Recognition of a Sphingomonas PqqD family protein by a nanobody

This site presents several kinds of chemistry in a small space: strands with exposed backbone groups and aromatic rings, and a helix that mixes hydrophobic, acidic and basic side chains. A binder must cover the nonpolar surface while accommodating the polar groups around it. The target is a PqqD family protein from an unclassified Sphingomonas, possibly a single domain of it, and the binder is a nanobody. All structures and binding outcomes here are computational estimates, and none has been measured.

Target sequence: MTQTIAAETLLSASPDAIMSDVDGEIMLICVTSGRYYGLDAVGSEIWRRLQEPIRFADLAQALKSHFRGDGSIIEREASDFVSKLADRGLVTSA

Starting nanobody: QVQLQESGGGLVMTGGSLRLSCAVSGRTSTVKTMAWFRQAPGKEREFVSGMNLRDGSTYSADSVKDRFTISRDKTKNTVYLQMNSLKPEDTAVYYCAASKLYGYNYADDASEYDYWGQGTQVTVSS

Structure prediction before any mutation:
Amino acid sequence: MTQTIAAETLLSASPDAIMSDVDGEIMLICVTSGRYYGLDAVGSEIWRRLQEPIRFADLAQALKSHFRGDGSIIEREASDFVSKLADRGLVTSA
Amino acid sequence: QVQLQESGGGLVMTGGSLRLSCAVSGRTSTVKTMAWFRQAPGKEREFVSGMNLRDGSTYSADSVKDRFTISRDKTKNTVYLQMNSLKPEDTAVYYCAASKLYGYNYADDASEYDYWGQGTQVTVSS
């Protein structure tokens, strides 16, 4: 199920997520679960922008400026991706 | 948005074979890991077999690893489950599942999968 993140929601990488950058693609380790995840180039770009707190609206706008394509699709996919990271404890709302 | 559609289920005798297909549509490039799960009536959904789509590596539950093989056809965006030497205990609804992340040490955890198909019934009679 895809959830929509409200524009004003403040997002950041969880302190429980440890990052490693392998040739521009990010690997994440969640220290509480011991699980590790690989991100593709798009997911890695989103993750880099979450290292400091950022409102979802500002994240979405930055991604629309960074990637070519339909802005509404970019925003929807970003919301879905961030929600999946949050479900796994990798992103927090603060 | 990713849609998964299973096919290939049906009735088969003990010792028989079936091949299940999972067609992936929508934003298929966002799919990084795929797996098959199954659920028998009154039981919890259990992991069957999975594949990391970056390198093609696979993992299967011990109960099926000698009999079931997961594979893919990149040109058709389709993942398969070849089931051989079927037993009555393999009777279940089989589900295809997908994750947007490359997963490495949790393939058997249903909670790590973001998209699910509708399921296809496999019935193995004695």

Residues are numbered sequentially along each chain, without an antibody numbering scheme. The nanobody binds mainly through its third variable loop, CDR3, which lies against target strand residues R35 to L39 and the helix spanning E77 to R88. Each variant is compared with the parent sequence, meaning the best design so far.

1. Two CDR3 substitutions, G to F at position 103 and Y to F at position 113, are together expected to hurt. In the parent sequence, G103 only grazes target Y36 and Y113 only grazes target R88. The variant has no reliable predicted binding mode, so neither substitution can be blamed alone, and both are dropped.

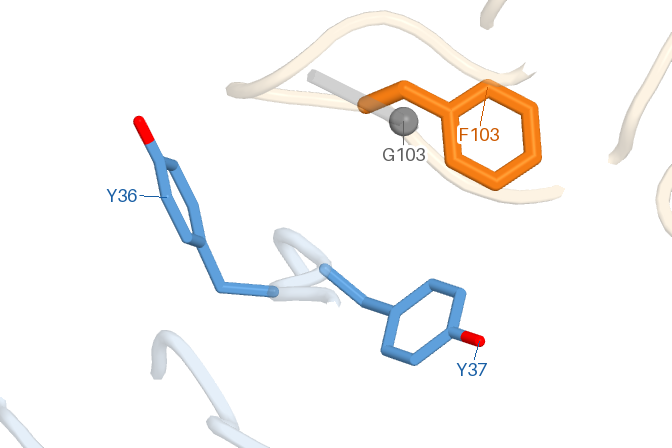
G to F at position 103 is shown near target Y36 and Y37, with the old side chain gray, the new one orange and target residues blue. These views use one predicted model apiece and draw its polar contacts as dashes; the description keeps to bonds found in a majority of the models.

2. A to L at position 107 in CDR3 is expected to leave affinity about the same. Neither side chain keeps a steady contact with the target. Elsewhere, binder Y102 gains packing against target L39 and D40, while binder L101 loses target F81 and binder K100 loses its salt bridge to target E77. These shifts may offset one another, and alanine stays.

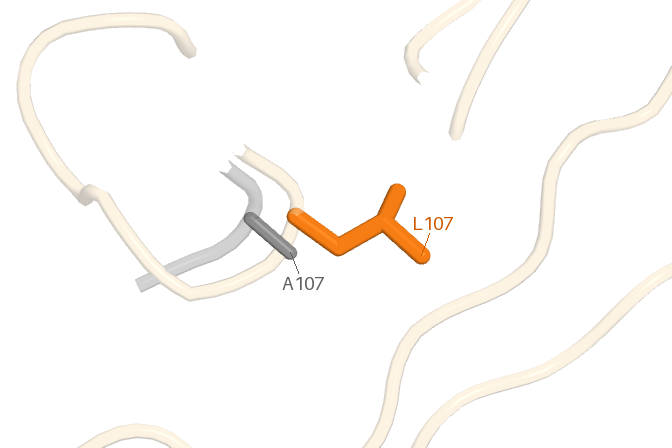
A to L at position 107 is shown, with no target residue close enough to draw.

3. Y to W at position 106 in CDR3 is expected to enhance affinity greatly. Tryptophan keeps the tyrosine's packing against target R35 and Y37 and adds a hydrogen bond to the backbone of target Y36. Binder Y102 also reaches target L39. The indole's broad face and NH donor plausibly suit this strand, and the variant becomes the parent sequence.

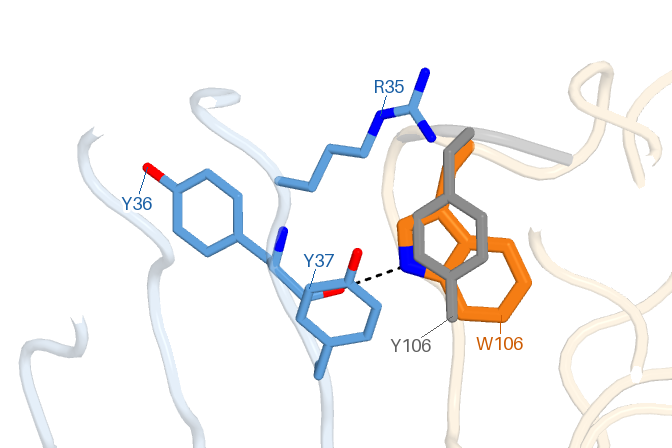
Y to W at position 106 is shown with target R35, Y36 and Y37.

4. W to D at position 106 is expected to hurt badly. It removes the ring that covers target R35 and Y37 and bonds to the Y36 backbone, and the complex can no longer be modelled with confidence. A short carboxylate seems a poor replacement for that surface, even beside an arginine. Tryptophan is retained.

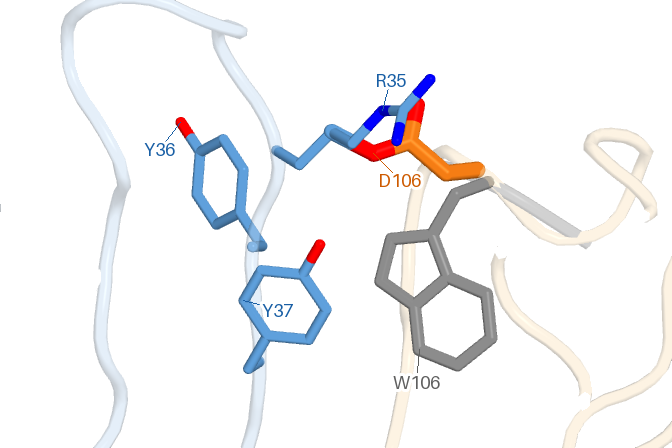
W to D at position 106 is shown beside target R35, Y36 and Y37.

5. Combining L to I at position 101 with Y to R at position 104, both in CDR3, is expected to reduce affinity sharply. L101 sits among target Y37, F81, L85 and R88; isoleucine keeps the first two but trades the others for K84. Y104 rests on target M27 and Y36, whereas arginine merely brushes Y36. Lost packing at either position could explain the result, despite new hydrogen bonds elsewhere, and the pair is discarded.

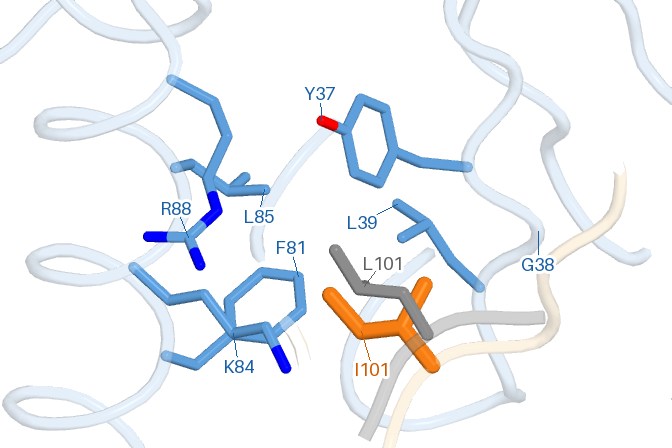
L to I at position 101 is shown among target Y37, F81, K84, L85 and R88.

6. Little change in affinity is expected from S to K at position 111 in CDR3. Serine has only a glancing contact with target R35, and lysine has no lasting one. The added charge probably points into solvent, and the parent sequence stands.

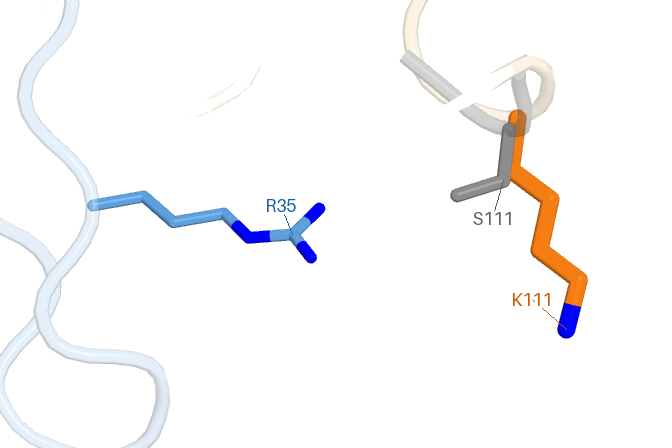
S to K at position 111 is shown near target R35.

7. K to E at position 100 in CDR3 is expected to help. Lysine forms salt bridges with target E77 and D80, while glutamate packs against target K84 and pairs with its charge. The helix thus offers partners of either sign, and the acid may do better because it complements K84 instead of placing another positive charge nearby. E100 is carried forward.

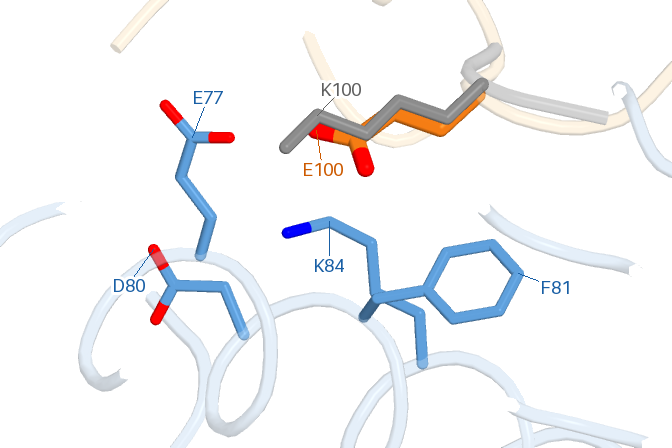
K to E at position 100 is shown with target E77, D80, F81 and K84.

8. With E100 in place, W to D at position 106 is expected to reduce affinity severely. Aspartate touches target R35 but loses the packing on Y37 and the bond to the Y36 backbone. Binder Y102 also comes away from target L39 and D40, which suggests that a ring at 106 helps seat the neighboring loop. The substitution is rejected.

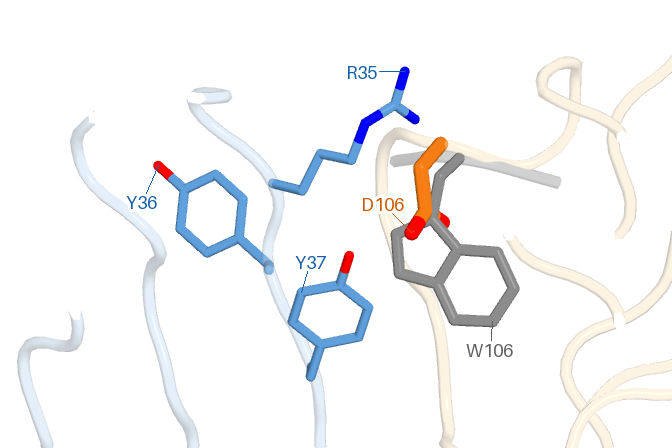
W to D at position 106 is shown against target R35, Y36 and Y37.

9. D to Q at position 114 in CDR3 is expected to hurt considerably. Both side chains lie against target K84, but the neutral amide cannot keep the aspartate's salt bridge with target R88. Binder L101 loses target F81 as well, so the ion pair may help hold the loop against the helix. Aspartate remains.

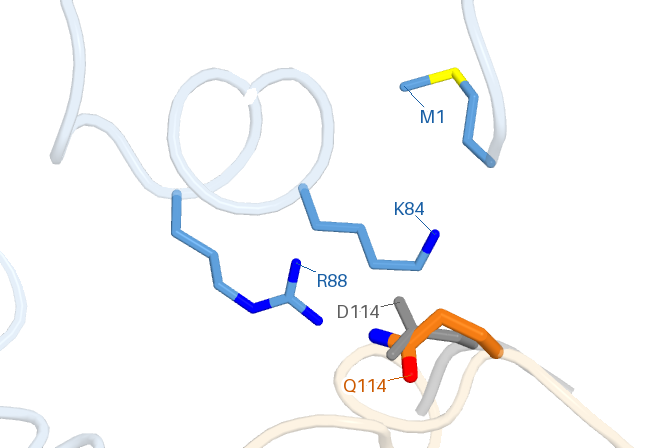
D to Q at position 114 is shown with target K84 and R88.

10. D to R at position 114 is expected to reduce affinity. The salt bridge to target R88 and binder L101's contact with target F81 again disappear, and arginine brings a like charge close to target K84. Both variants at this position point to the value of an acid, although the contacts do not explain why arginine costs less than glutamine. The parent sequence is unchanged.

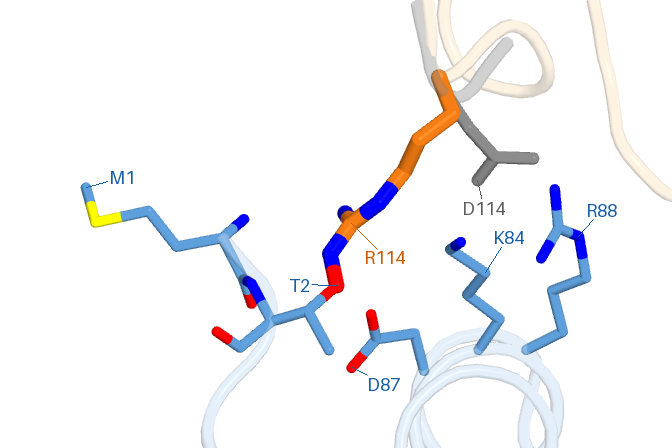
D to R at position 114 is shown near target K84, D87 and R88.

11. G to N at position 103 together with W to Y at position 106 is expected to enhance affinity. Asparagine lightly touches target Y36 and Y37, where glycine grazes only Y36. Tyrosine keeps target R35 but gives up the tryptophan's other contacts, while binder Y104 gains a backbone-to-backbone hydrogen bond with target Y36. Better pairing along the strand may outweigh those losses, though neither substitution can be credited alone. Both enter the parent sequence.

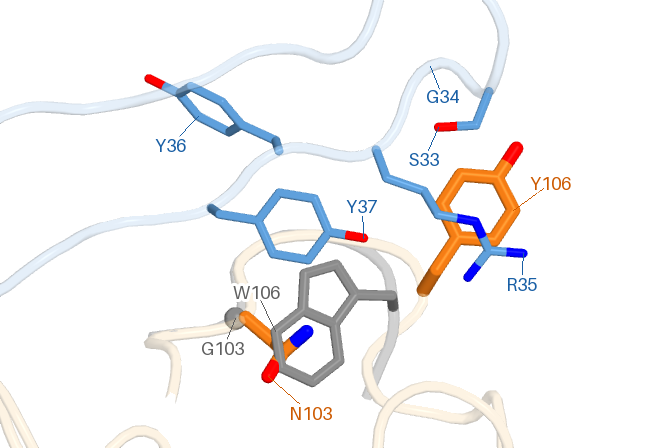
W to Y at position 106 and G to N at position 103 are shown along target S33 to Y37.

12. A large loss of affinity is expected from N to Y at position 103. Tyrosine replaces the asparagine's light contacts with packing on target Y37 and a hydrogen bond to target R88, but binder N105 and Y106 both lose their packing on target R35. The bulky ring appears to gain its contacts by displacing its neighbors. Asparagine is kept.

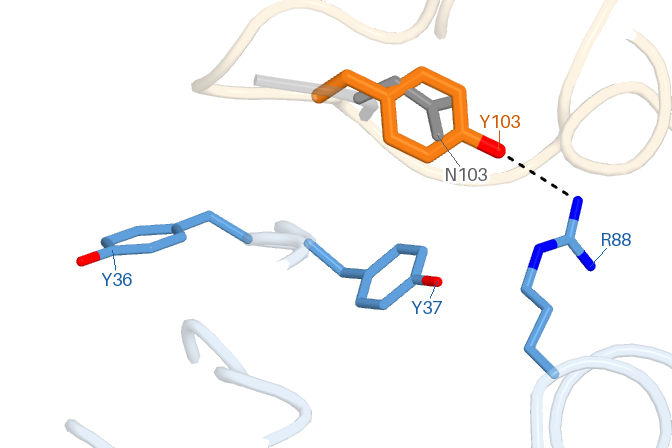
N to Y at position 103 is shown with target Y36, Y37 and R88.

13. S to D at position 99 and N to D at position 103, both in CDR3, are jointly expected to hurt greatly. In the parent sequence, S99 hydrogen bonds to target R88 and N103 skims target Y36 and Y37. No dependable complex is predicted for the variant. Two more carboxylates may overload an already acidic loop, but their effects cannot be separated, and neither is adopted.

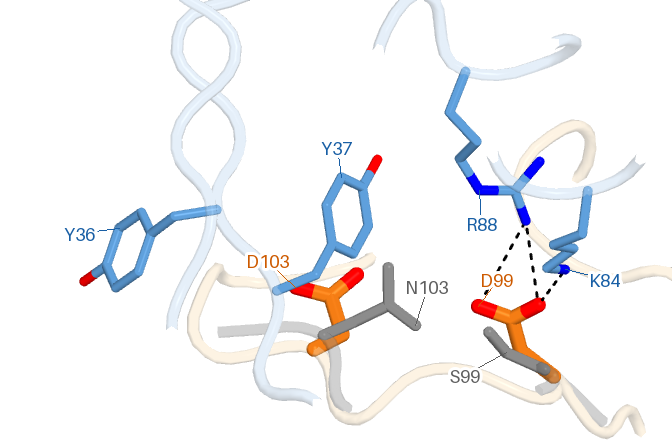
S to D at position 99 and N to D at position 103 are shown near target Y36, Y37, K84 and R88.

14. Y to N at position 102 in CDR3 is expected to reduce affinity substantially. The backbone hydrogen bond with target G38 survives, but the ring's packing over target G38, L39 and D40 is gone, and binder K32 stops packing on D40. Glycine leaves an open patch on a strand, which a flat ring probably covers better than a small amide. Tyrosine stays.

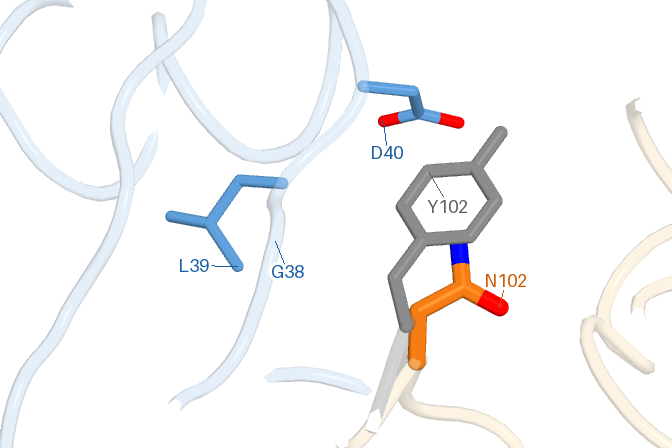
Y to N at position 102 is shown with target G38, L39 and D40.

15. R to E at position 54 in CDR2 is expected to make little difference. Arginine forms a salt bridge with target E25 and a hydrogen bond to the target L39 backbone; glutamate loses both and sets a like charge near E25. The contacts do not explain this tolerance, though water may screen the charges. Arginine is retained.

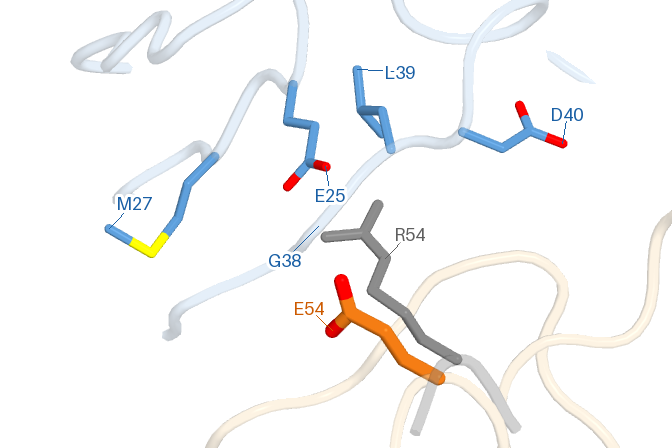
R to E at position 54 is shown near target E25, M27, L39 and D40.

16. N to V at position 105 in CDR3 is expected to hurt severely. Asparagine hydrogen bonds to the backbone of target G34 and Y36 and packs on R35 and Y36, while valine holds no steady contact. Binder Y106 and D109 also lose their hold on target R35. The amide, whose bonds valine cannot reproduce, seems to anchor this stretch of loop, and it is kept.

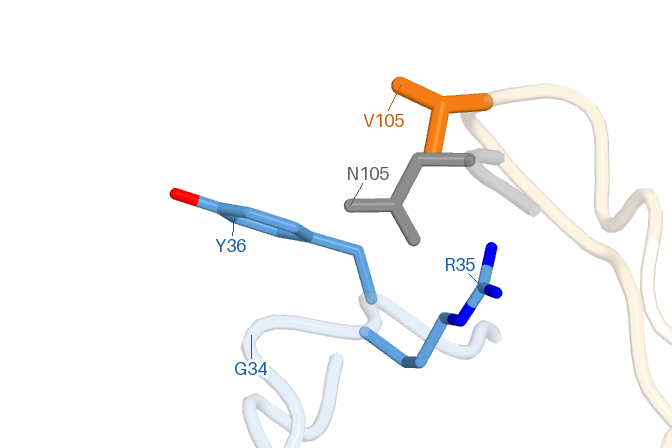
N to V at position 105 is shown with target G34, R35 and Y36.

17. Pairing L to F at position 101 with Y to R at position 115, both in CDR3, is expected to reduce affinity greatly. Phenylalanine keeps the leucine's partners and adds target L39 and K84. Arginine loses the tyrosine's packing on target K84, and binder R27 loses a salt bridge to target D80. Crowding at 101 or repulsion between R115 and K84 could be responsible. Both substitutions are dropped.

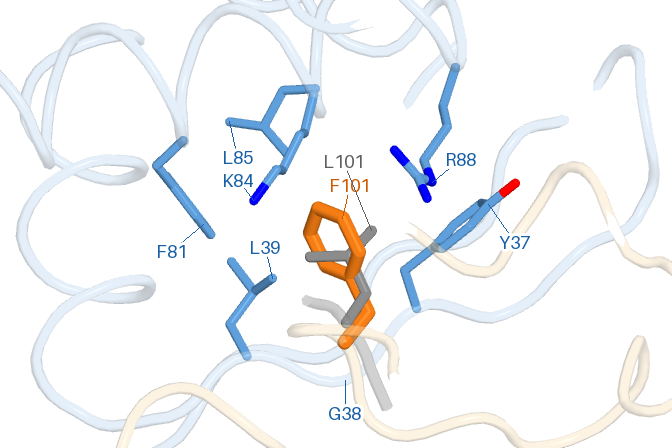
L to F at position 101 is shown among target Y37, L39, F81, K84, L85 and R88.

18. A to L at position 107, now alongside E100 and N103, is expected to help. Neither alanine nor leucine contacts the target steadily, but binder N103 now packs on target Y37. The benefit may come indirectly through loop shape, which would explain why the same substitution appears neutral in variant 2. Leucine is carried forward.

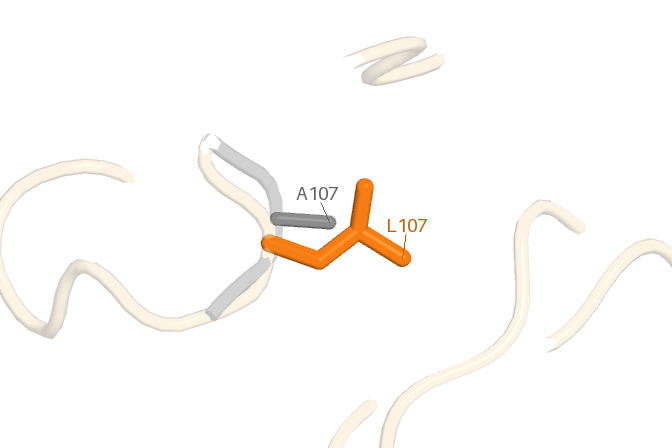
A to L at position 107 is shown, with no target residue near enough to appear.

Variant 18 is the best design overall. It differs from the start by K to E at position 100, G to N at position 103 and A to L at position 107. Its interface is predicted with confidence, and its affinity is expected to be greatly enhanced.

Final nanobody: QVQLQESGGGLVMTGGSLRLSCAVSGRTSTVKTMAWFRQAPGKEREFVSGMNLRDGSTYSADSVKDRFTISRDKTKNTVYLQMNSLKPEDTAVYYCAASELYNYNYLDDASEYDYWGQGTQVTVSS

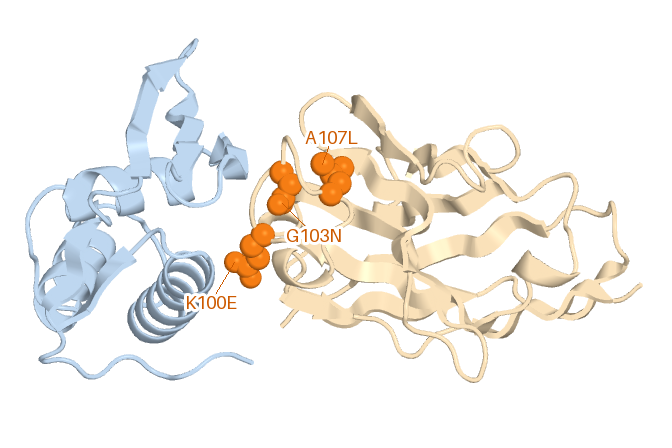
The final complex is shown with the target pale blue, the binder pale orange and the side chains that differ from the start as orange spheres.

The predictions favor a CDR3 that follows the target's strand closely while presenting acids to the basic part of its helix. Along the strand, they favor an aromatic ring at binder position 102 over target G38 to D40, asparagine at 105 for the backbone of target G34 and Y36, and tyrosine or tryptophan at 106 against target R35. Binder L101, among target Y37, F81 and L85, and Y104, on target M27 and Y36, supply nonpolar packing, although each is varied only alongside another substitution. On the helix, the predictions favor binder E100 facing target K84 and D114 facing target R88. Binder D109 and E112 also pair with target arginines but are untested. Positions 54 and 111 tolerate the charge changes tried, and leucine at 107 is expected to help in the final loop. The changes to avoid are a bulky ring at 103, a small polar residue in place of the ring at 102 or 106, and loss of the amide at 105 or the acid at 114.